# Side-chain substitutions in a minibinder against a *Rhodoferax* hemerythrin-like protein

Target, a hemerythrin-like domain-containing protein from *Rhodoferax*: MPTPPDSSSAALIEHILNTFHEGHRRDLPALINLARQLPTTGAAPSFADELQALMLDLEAHMFKEEMRLFPMMEQGGNTLIGLLINDMEQEHARHSQHTPQMTARLAALQVPPDHQTTLNALRTGWQAFLDELAQHVAAEDNGLFLMFKTPDTDV

Starting minibinder, 94 residues: MTDLSPEERRLLERIDPRQFAQSISWVFRRRRRAGGGADDDDEVRARIRRRIRFYLRQNDMGDDYELLFREFRQHSDLDPDDIDEVADVFRELQ

Predicted complex (target, then binder):
Amino acid sequence: MPTPPDSSSAALIEHILNTFHEGHRRDLPALINLARQLPTTGAAPSFADELQALMLDLEAHMFKEEMRLFPMMEQGGNTLIGLLINDMEQEHARHSQHTPQMTARLAALQVPPDHQTTLNALRTGWQAFLDELAQHVAAEDNGLFLMFKTPDTDV
Amino acid sequence: MTDLSPEERRLLERIDPRQFAQSISWVFRRRRRAGGGADDDDEVRARIRRRIRFYLRQNDMGDDYELLFREFRQHSDLDPDDIDEVADVFRELQ
């Protein structure tokens, strides 16, 4: 049975774009700016450098969804959607594997007293970003992407 | 399921101009949903600029803005005022 995916997948795509993709594009530069205000230890990469790398990786990830995957979904799918979905799920897993290390690094960071307010703001903003990223990944992996997977009895 | 044809691999690696045009259309749908007041023209233009730069880099097109705009225009369903706004962003980048 076919299926044009219709208003439910389109609505979920629009939600993901407007809430999560645009939110990350707004919020990560703000976190990078906070992190760059902190004194450095001199060791590379700094926490700000790790945030910058995460931002570039996430931006490339989001554009692959926006310019390849989501248009295919709105046009009713094609034979390559399953491969693209698997690729995006693997990128989600890589982000999930890396961000706990960043969290631990940020929790261990010590700064002079006159930078403590900036560090607290960075820690709060980082946790908010992680919560949004988790919701973003769940909306995709457990919602949108499932609408386009063919169930297999595989093995 | 494990083997990709050369054509399938090429499709996974390249972004089609129609897909680019759809991504731009979503920028304008977001502005309508926000009621116009929450997203100003500067934010819309920034979103368009980022998509143009990403597409040129991903498809190894250098700075060929004129070609990309022609491909966009051929595939876009935007009304003329919105196309003019996109054209302004392309001119700004050159």

The site is helical. At its centre, the target's Phe63, Met67, Phe70 and Pro71 offer nonpolar surface, interspersed with Glu66, Arg68 and Glu74. Binder helix 2 lies across this region, helix 3 reaches Phe63 and its neighbours, and helix 1 and the following loop meet Arg68, Leu80, Leu83 and Leu84.

All structures and binding effects here are computed and await experimental testing. Each candidate carries one substitution in the binder and is compared with its parent, the best design so far.

## 1. Isoleucine 15 to leucine

Ile15, in the loop after helix 1, packs against the target's Met67 and Arg68. With leucine in place, the binder is predicted to roughly match the parent. Leu15 keeps both contacts, which suggests that either branching pattern fits here. The starting design remains the parent.

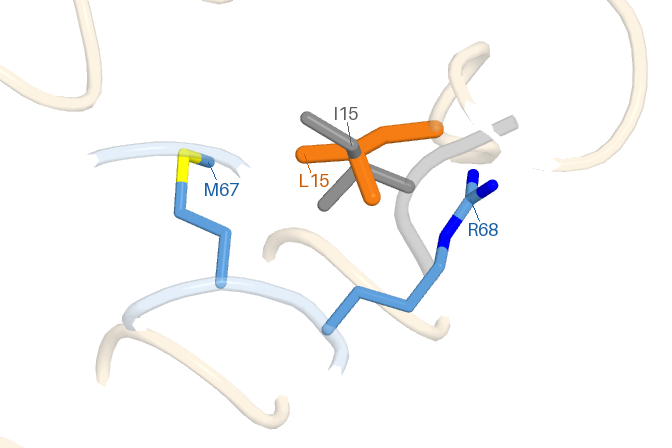
Isoleucine 15 to leucine beside target Met67 and Arg68, with the old side chain gray, the new one orange and target residues blue. These views use one predicted model apiece and draw its polar contacts as dashes; the text counts only contacts that most of the models share.

## 2. Phenylalanine 54 to glutamine

Phe54, on helix 3, rests on the target's Ala60, Phe63 and Met67. The modelled interface after this substitution is plausibly less stable. No reliable binding arrangement emerges, but a polar amide is probably a poor replacement for an aromatic ring on this nonpolar patch. Phenylalanine stays.

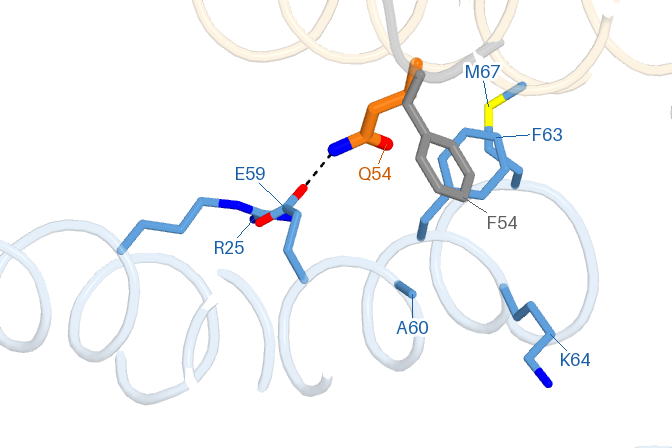
Phenylalanine 54 to glutamine, with target Ala60, Phe63, Met67 and nearby residues.

## 3. Leucine 12 to alanine

Leu12, on helix 1, touches the target's Leu83 and Leu84, and its backbone hydrogen-bonds to Arg68. Alanine probably makes no real difference to predicted affinity. The large side chain may be dispensable, although the candidate's placement is too uncertain to confirm this. The parent is unchanged.

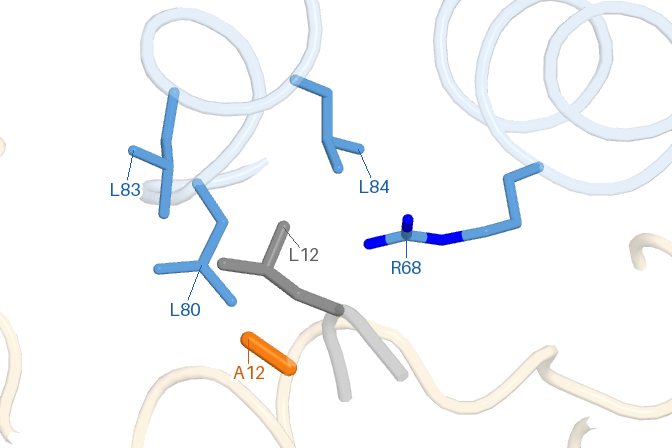
Leucine 12 to alanine, with target Arg68, Leu80, Leu83 and Leu84.

## 4. Leucine 11 to methionine

Leu11, also on helix 1, hydrogen-bonds through its backbone to the target's Arg68. The computed affinity with methionine about equals that of the parent. Met11 lies against target Leu80 and the hydrogen bond is no longer seen, so the two changes may offset each other. Leucine is retained.

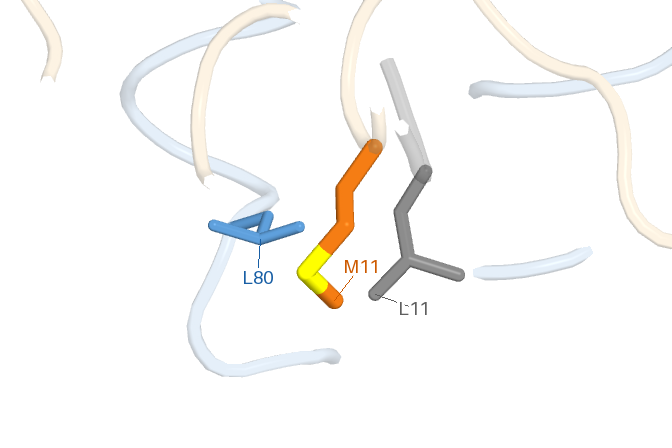
Leucine 11 to methionine beside target Leu80.

## 5. Arginine 30 to glutamate

Arg30, on helix 2, only grazes the target's Glu14, Asn18 and Glu22. The glutamate variant is predicted to keep about the same affinity. Glu30 packs against Asn18, and the binder's Trp26 gains contact with target Ile13. Reversing the charge near acidic residues may be tolerated because the arginine was so loosely engaged. The substitution is not adopted.

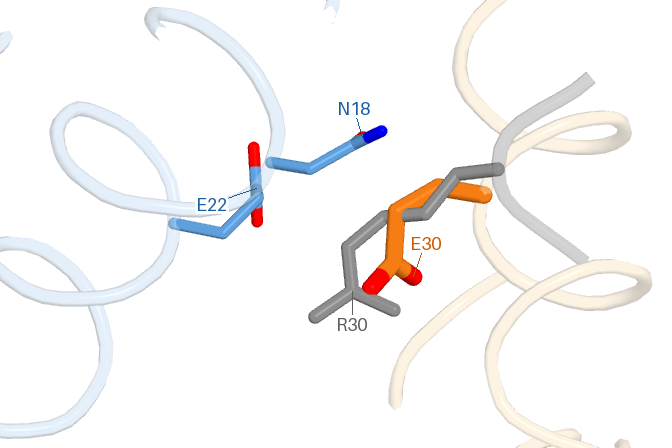
Arginine 30 to glutamate, with target Asn18 and Glu22.

## 6. Arginine 14 to aspartate

The binder's Arg14, in the loop after helix 1, makes marginal contact with target Arg68. For predicted binding, aspartate is harmful. The complex cannot be modelled with confidence, and the parent's contacts do not explain the loss: charge alone would favour an acid near Arg68. Arginine stays.

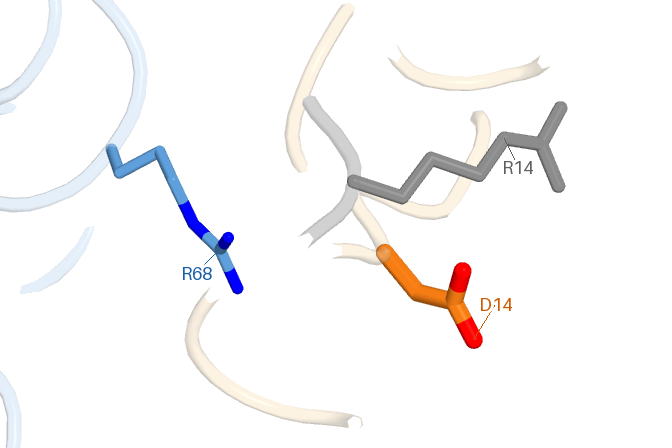
Arginine 14 to aspartate near target Arg68.

## 7. Glutamine 19 to leucine

Gln19, on helix 2, packs against the target's Pro71. With leucine in place, the binder is expected to underperform the parent. No dependable structure results, but the position may need a polar group despite its contact with a nonpolar proline ring. Leucine is discarded.

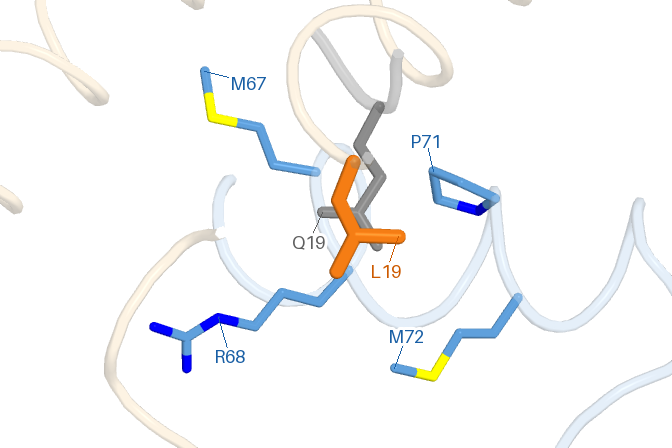
Glutamine 19 to leucine, with target Met67, Arg68, Pro71 and Met72.

## 8. Leucine 11 to alanine

The parent's Leu11 engages target Arg68 through its backbone. After truncation to alanine, the modelled interface is plausibly as stable as before, though the binder's position is uncertain. Together with the methionine result, this suggests that side-chain size matters little here. The parent stands.

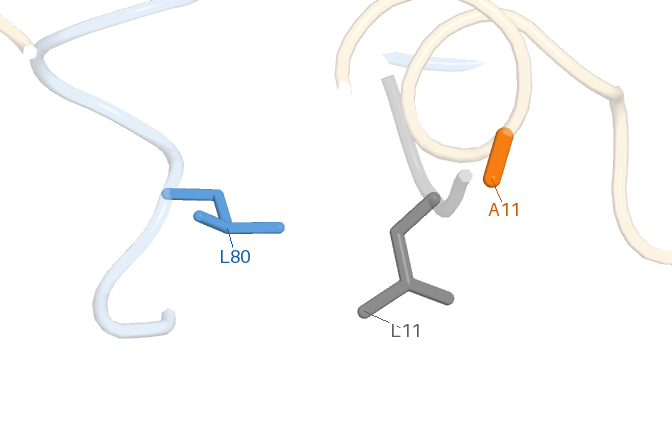
Leucine 11 to alanine near target Leu80, with the variant laid onto the earlier design's pose.

## 9. Arginine 50 to leucine

Arg50, on helix 3, forms a salt bridge with the target's Glu59 and packs on Phe63, while lying close to the like-charged Arg25. Leucine probably brings a loss in predicted affinity. The new contacts cannot be assigned reliably, but giving up the salt bridge may cost more than relieving the repulsion saves. Arginine is kept.

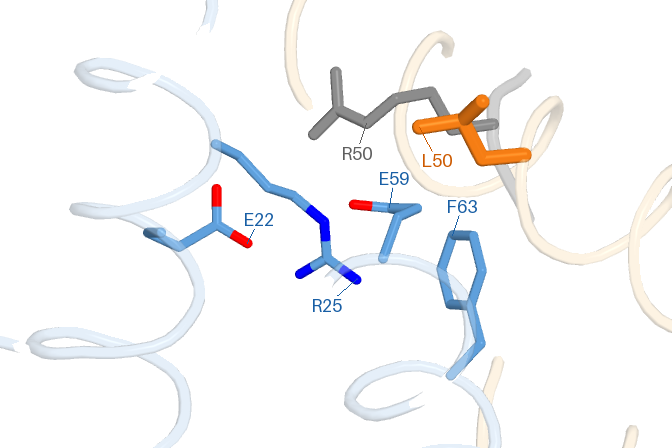
Arginine 50 to leucine, with target Glu22, Arg25, Glu59 and Phe63.

## 10. Glutamate 8 to leucine

Glu8, on helix 1, leans on the target's Leu80. The predicted affinity conferred by leucine is about equal to the parent's. Leu8 touches the same residue, so glutamate's methylene groups may already supply what this peripheral contact needs. The substitution is not carried forward.

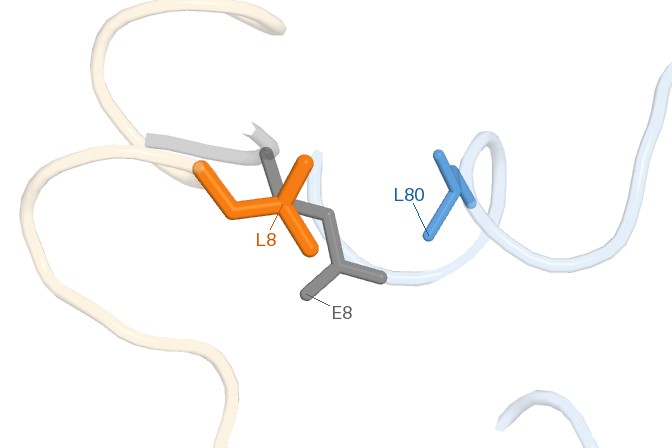
Glutamate 8 to leucine beside target Leu80.

## 11. Leucine 12 to methionine

Leu12 combines packing on target Leu83 and Leu84 with a backbone hydrogen bond to Arg68. The methionine variant essentially keeps its computed affinity. All these contacts persist, as is reasonable for a flexible nonpolar side chain of similar size. With alanine also tolerated, the position seems permissive. Leucine remains.

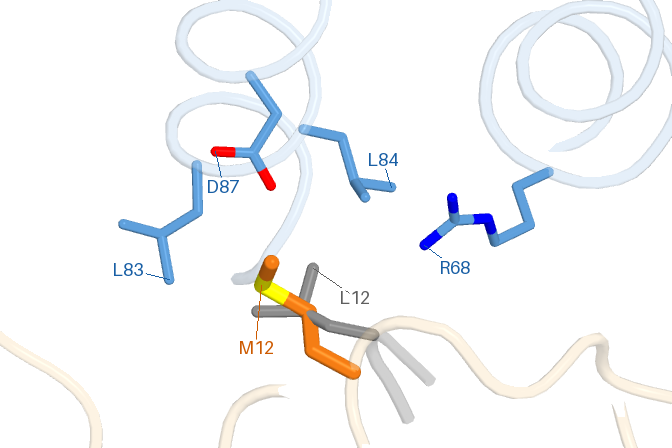
Leucine 12 to methionine, with target Arg68, Leu83, Leu84 and Asp87.

## 12. Tryptophan 26 to valine

Trp26, on helix 2, spans the target's Leu17, Glu66, Phe70, Pro71 and Glu74. Valine is detrimental to predicted binding. The candidate has no well-defined placement; its small side chain presumably cannot cover the surface that the indole ring buries. Tryptophan stays.

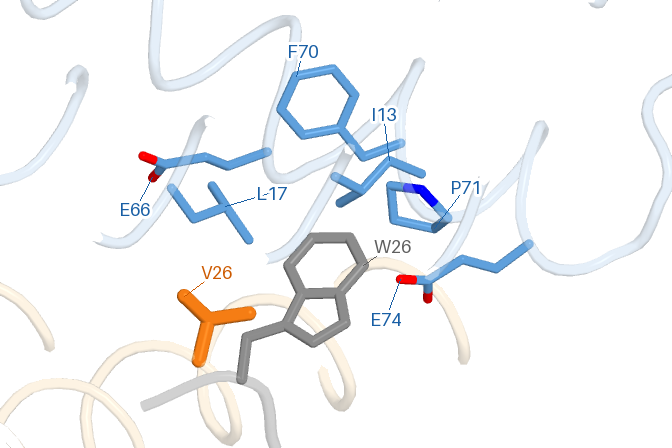
Tryptophan 26 to valine, with target Ile13, Leu17, Glu66, Phe70, Pro71 and Glu74.

## 13. Glutamine 19 to aspartate

In the parent, Gln19 rests against target Pro71. With aspartate in place, the binder is predicted to outbind the parent by a wide margin. Asp19 instead packs against target Arg68 and forms a salt bridge with it.

Elsewhere, the binder's Arg30 and Arg33 gain salt bridges to Glu14 and Glu74, respectively, and Trp26 reaches Ile13, while Arg47 loses its bridge to Glu22. The new charge pair, which leucine could not offer, probably helps seat helix 2 along its length. This candidate becomes the parent.

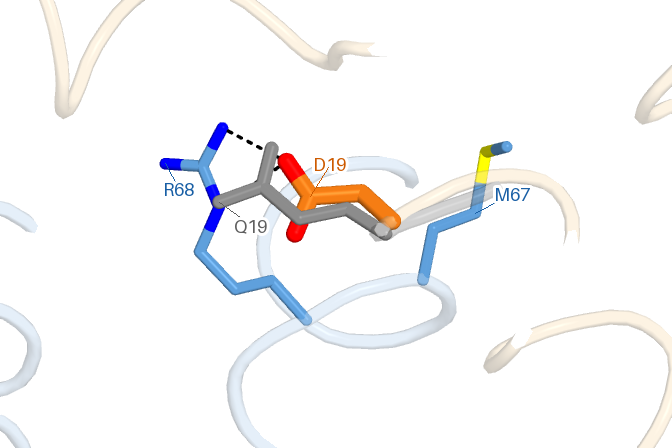
Glutamine 19 to aspartate, with target Met67 and Arg68 and the old binder laid onto the new pose.

## 14. Arginine 9 to proline

Arg9, within helix 1, has no persistent contact with the target. With proline, the modelled interface is plausibly far less stable. Pro9 makes no steady contact either, but the binder shifts, separating its Leu12 from target Leu83 and its Phe20 from Met67. Proline lacks the amide hydrogen that helices use for backbone hydrogen bonding, so it probably distorts helix 1. Arginine is retained.

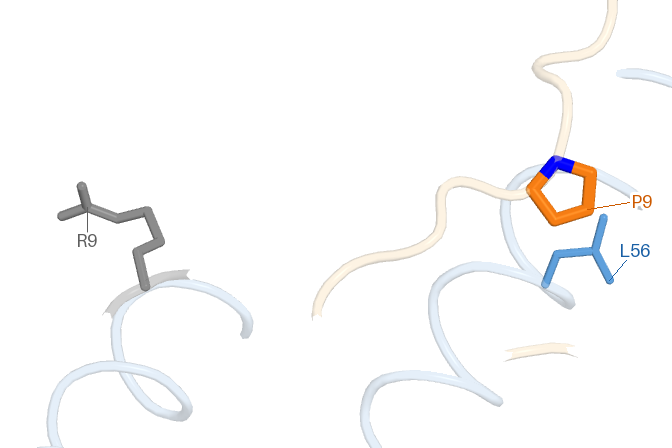
Arginine 9 to proline, with target Leu56 and the old binder laid onto the new pose.

## 15. Isoleucine 15 to leucine in the Asp19 parent

Ile15 still packs against the target's Met67 and Arg68. In this background, leucine probably means a loss in predicted affinity. Leu15 retains both contacts, and binder Gln22 even gains a hydrogen bond to target Gln75, so the contacts do not account for the decline. A substitution tolerated in one parent need not be tolerated in another. Isoleucine stays.

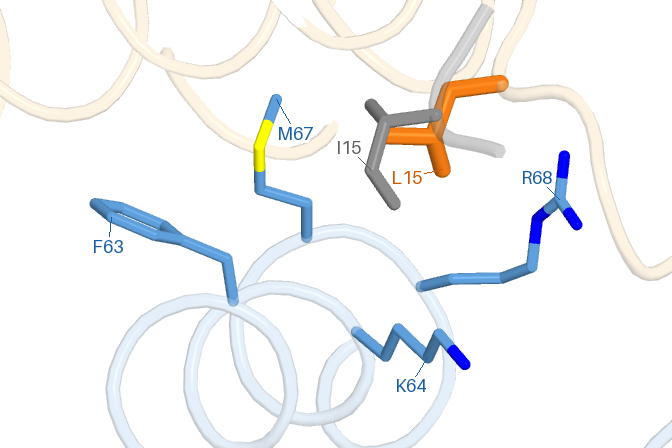
Isoleucine 15 to leucine, with target Phe63, Lys64, Met67 and Arg68.

## 16. Phenylalanine 54 to glutamine in the Asp19 parent

Phe54 now sits on the target's Ala60 and Phe63. The computed affinity conferred by glutamine trails far behind the parent's. Gln54 keeps only the Phe63 contact, and the binder moves, bringing its Ile15 and Gln58 onto Phe63 as well. The loss in both backgrounds suggests that the aromatic ring anchors helix 3. Phenylalanine is kept.

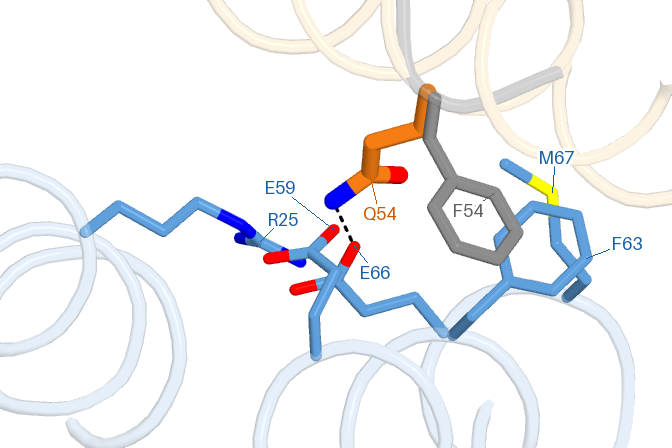
Phenylalanine 54 to glutamine, with target Phe63, Met67 and nearby residues, and the old binder laid onto the new pose.

## 17. Serine 23 to glycine

Ser23, on helix 2, packs against the target's Met67. The glycine variant gains predicted affinity. Gly23 only brushes Glu66 and Met67, but binder Gln22 now hydrogen-bonds to the Met67 backbone and Phe54 reaches target Glu59. Meanwhile, binder Phe20 leaves Met67, and Arg10 approaches the like-charged target Arg68.

Glycine usually destabilises helices, yet removing the side chain may here let helix 2 settle closer to the target. The substitution is carried forward.

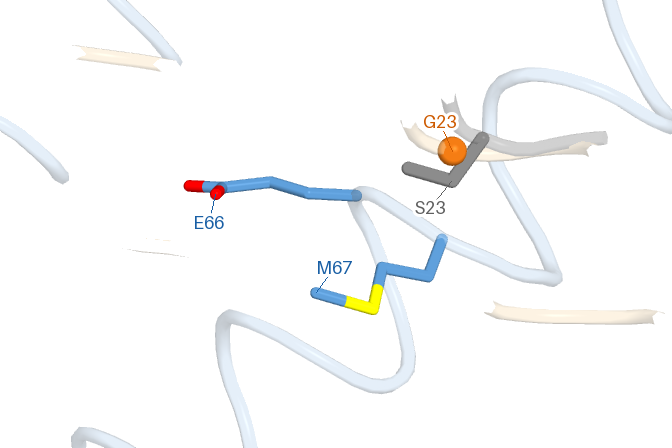
Serine 23 to glycine, with target Glu66 and Met67.

## The resulting design

The best design combines glutamine 19 to aspartate with serine 23 to glycine. Its interface is modelled with confidence, and it is predicted to bind far better than the starting minibinder.

Final sequence: MTDLSPEERRLLERIDPRDFAQGISWVFRRRRRAGGGADDDDEVRARIRRRIRFYLRQNDMGDDYELLFREFRQHSDLDPDDIDEVADVFRELQ

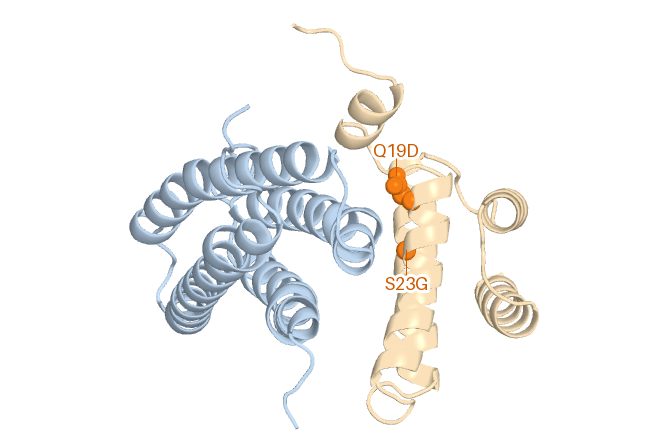
The whole final complex, with the target pale blue, the binder pale orange and side chains that differ from the start as orange spheres.

## What the target asks of a binder

The predictions favour large aromatic side chains at two binder positions: Trp26 against the target's Leu17, Phe70 and Pro71, and Phe54 against Ala60 and Phe63. Helix 2 does best with aspartate at position 19, paired with target Arg68, and glycine at position 23, facing Met67. With Asp19 present, isoleucine is preferred to leucine at position 15.

Binder arginines complement the acidic residues around this core. Arg50 is favoured over leucine and, in the final model, pairs with target Glu22 while packing on Phe63. Arg51 pairs with Glu66, and Arg29, Arg30 and Arg33 engage Glu14 and Glu74 between them, although only Arg30 of these four is tested, and it tolerates charge reversal in the starting design. Binder positions 8, 11 and 12 are likewise forgiving in that background, with no predicted gain from the nonpolar replacements tried.

The predictions argue against shrinking Trp26, making position 54 polar, placing leucine at 19 or 50, and introducing aspartate at 14. They also disfavour proline at position 9, where helix 1 seems to need its shape even without a side-chain contact to the target.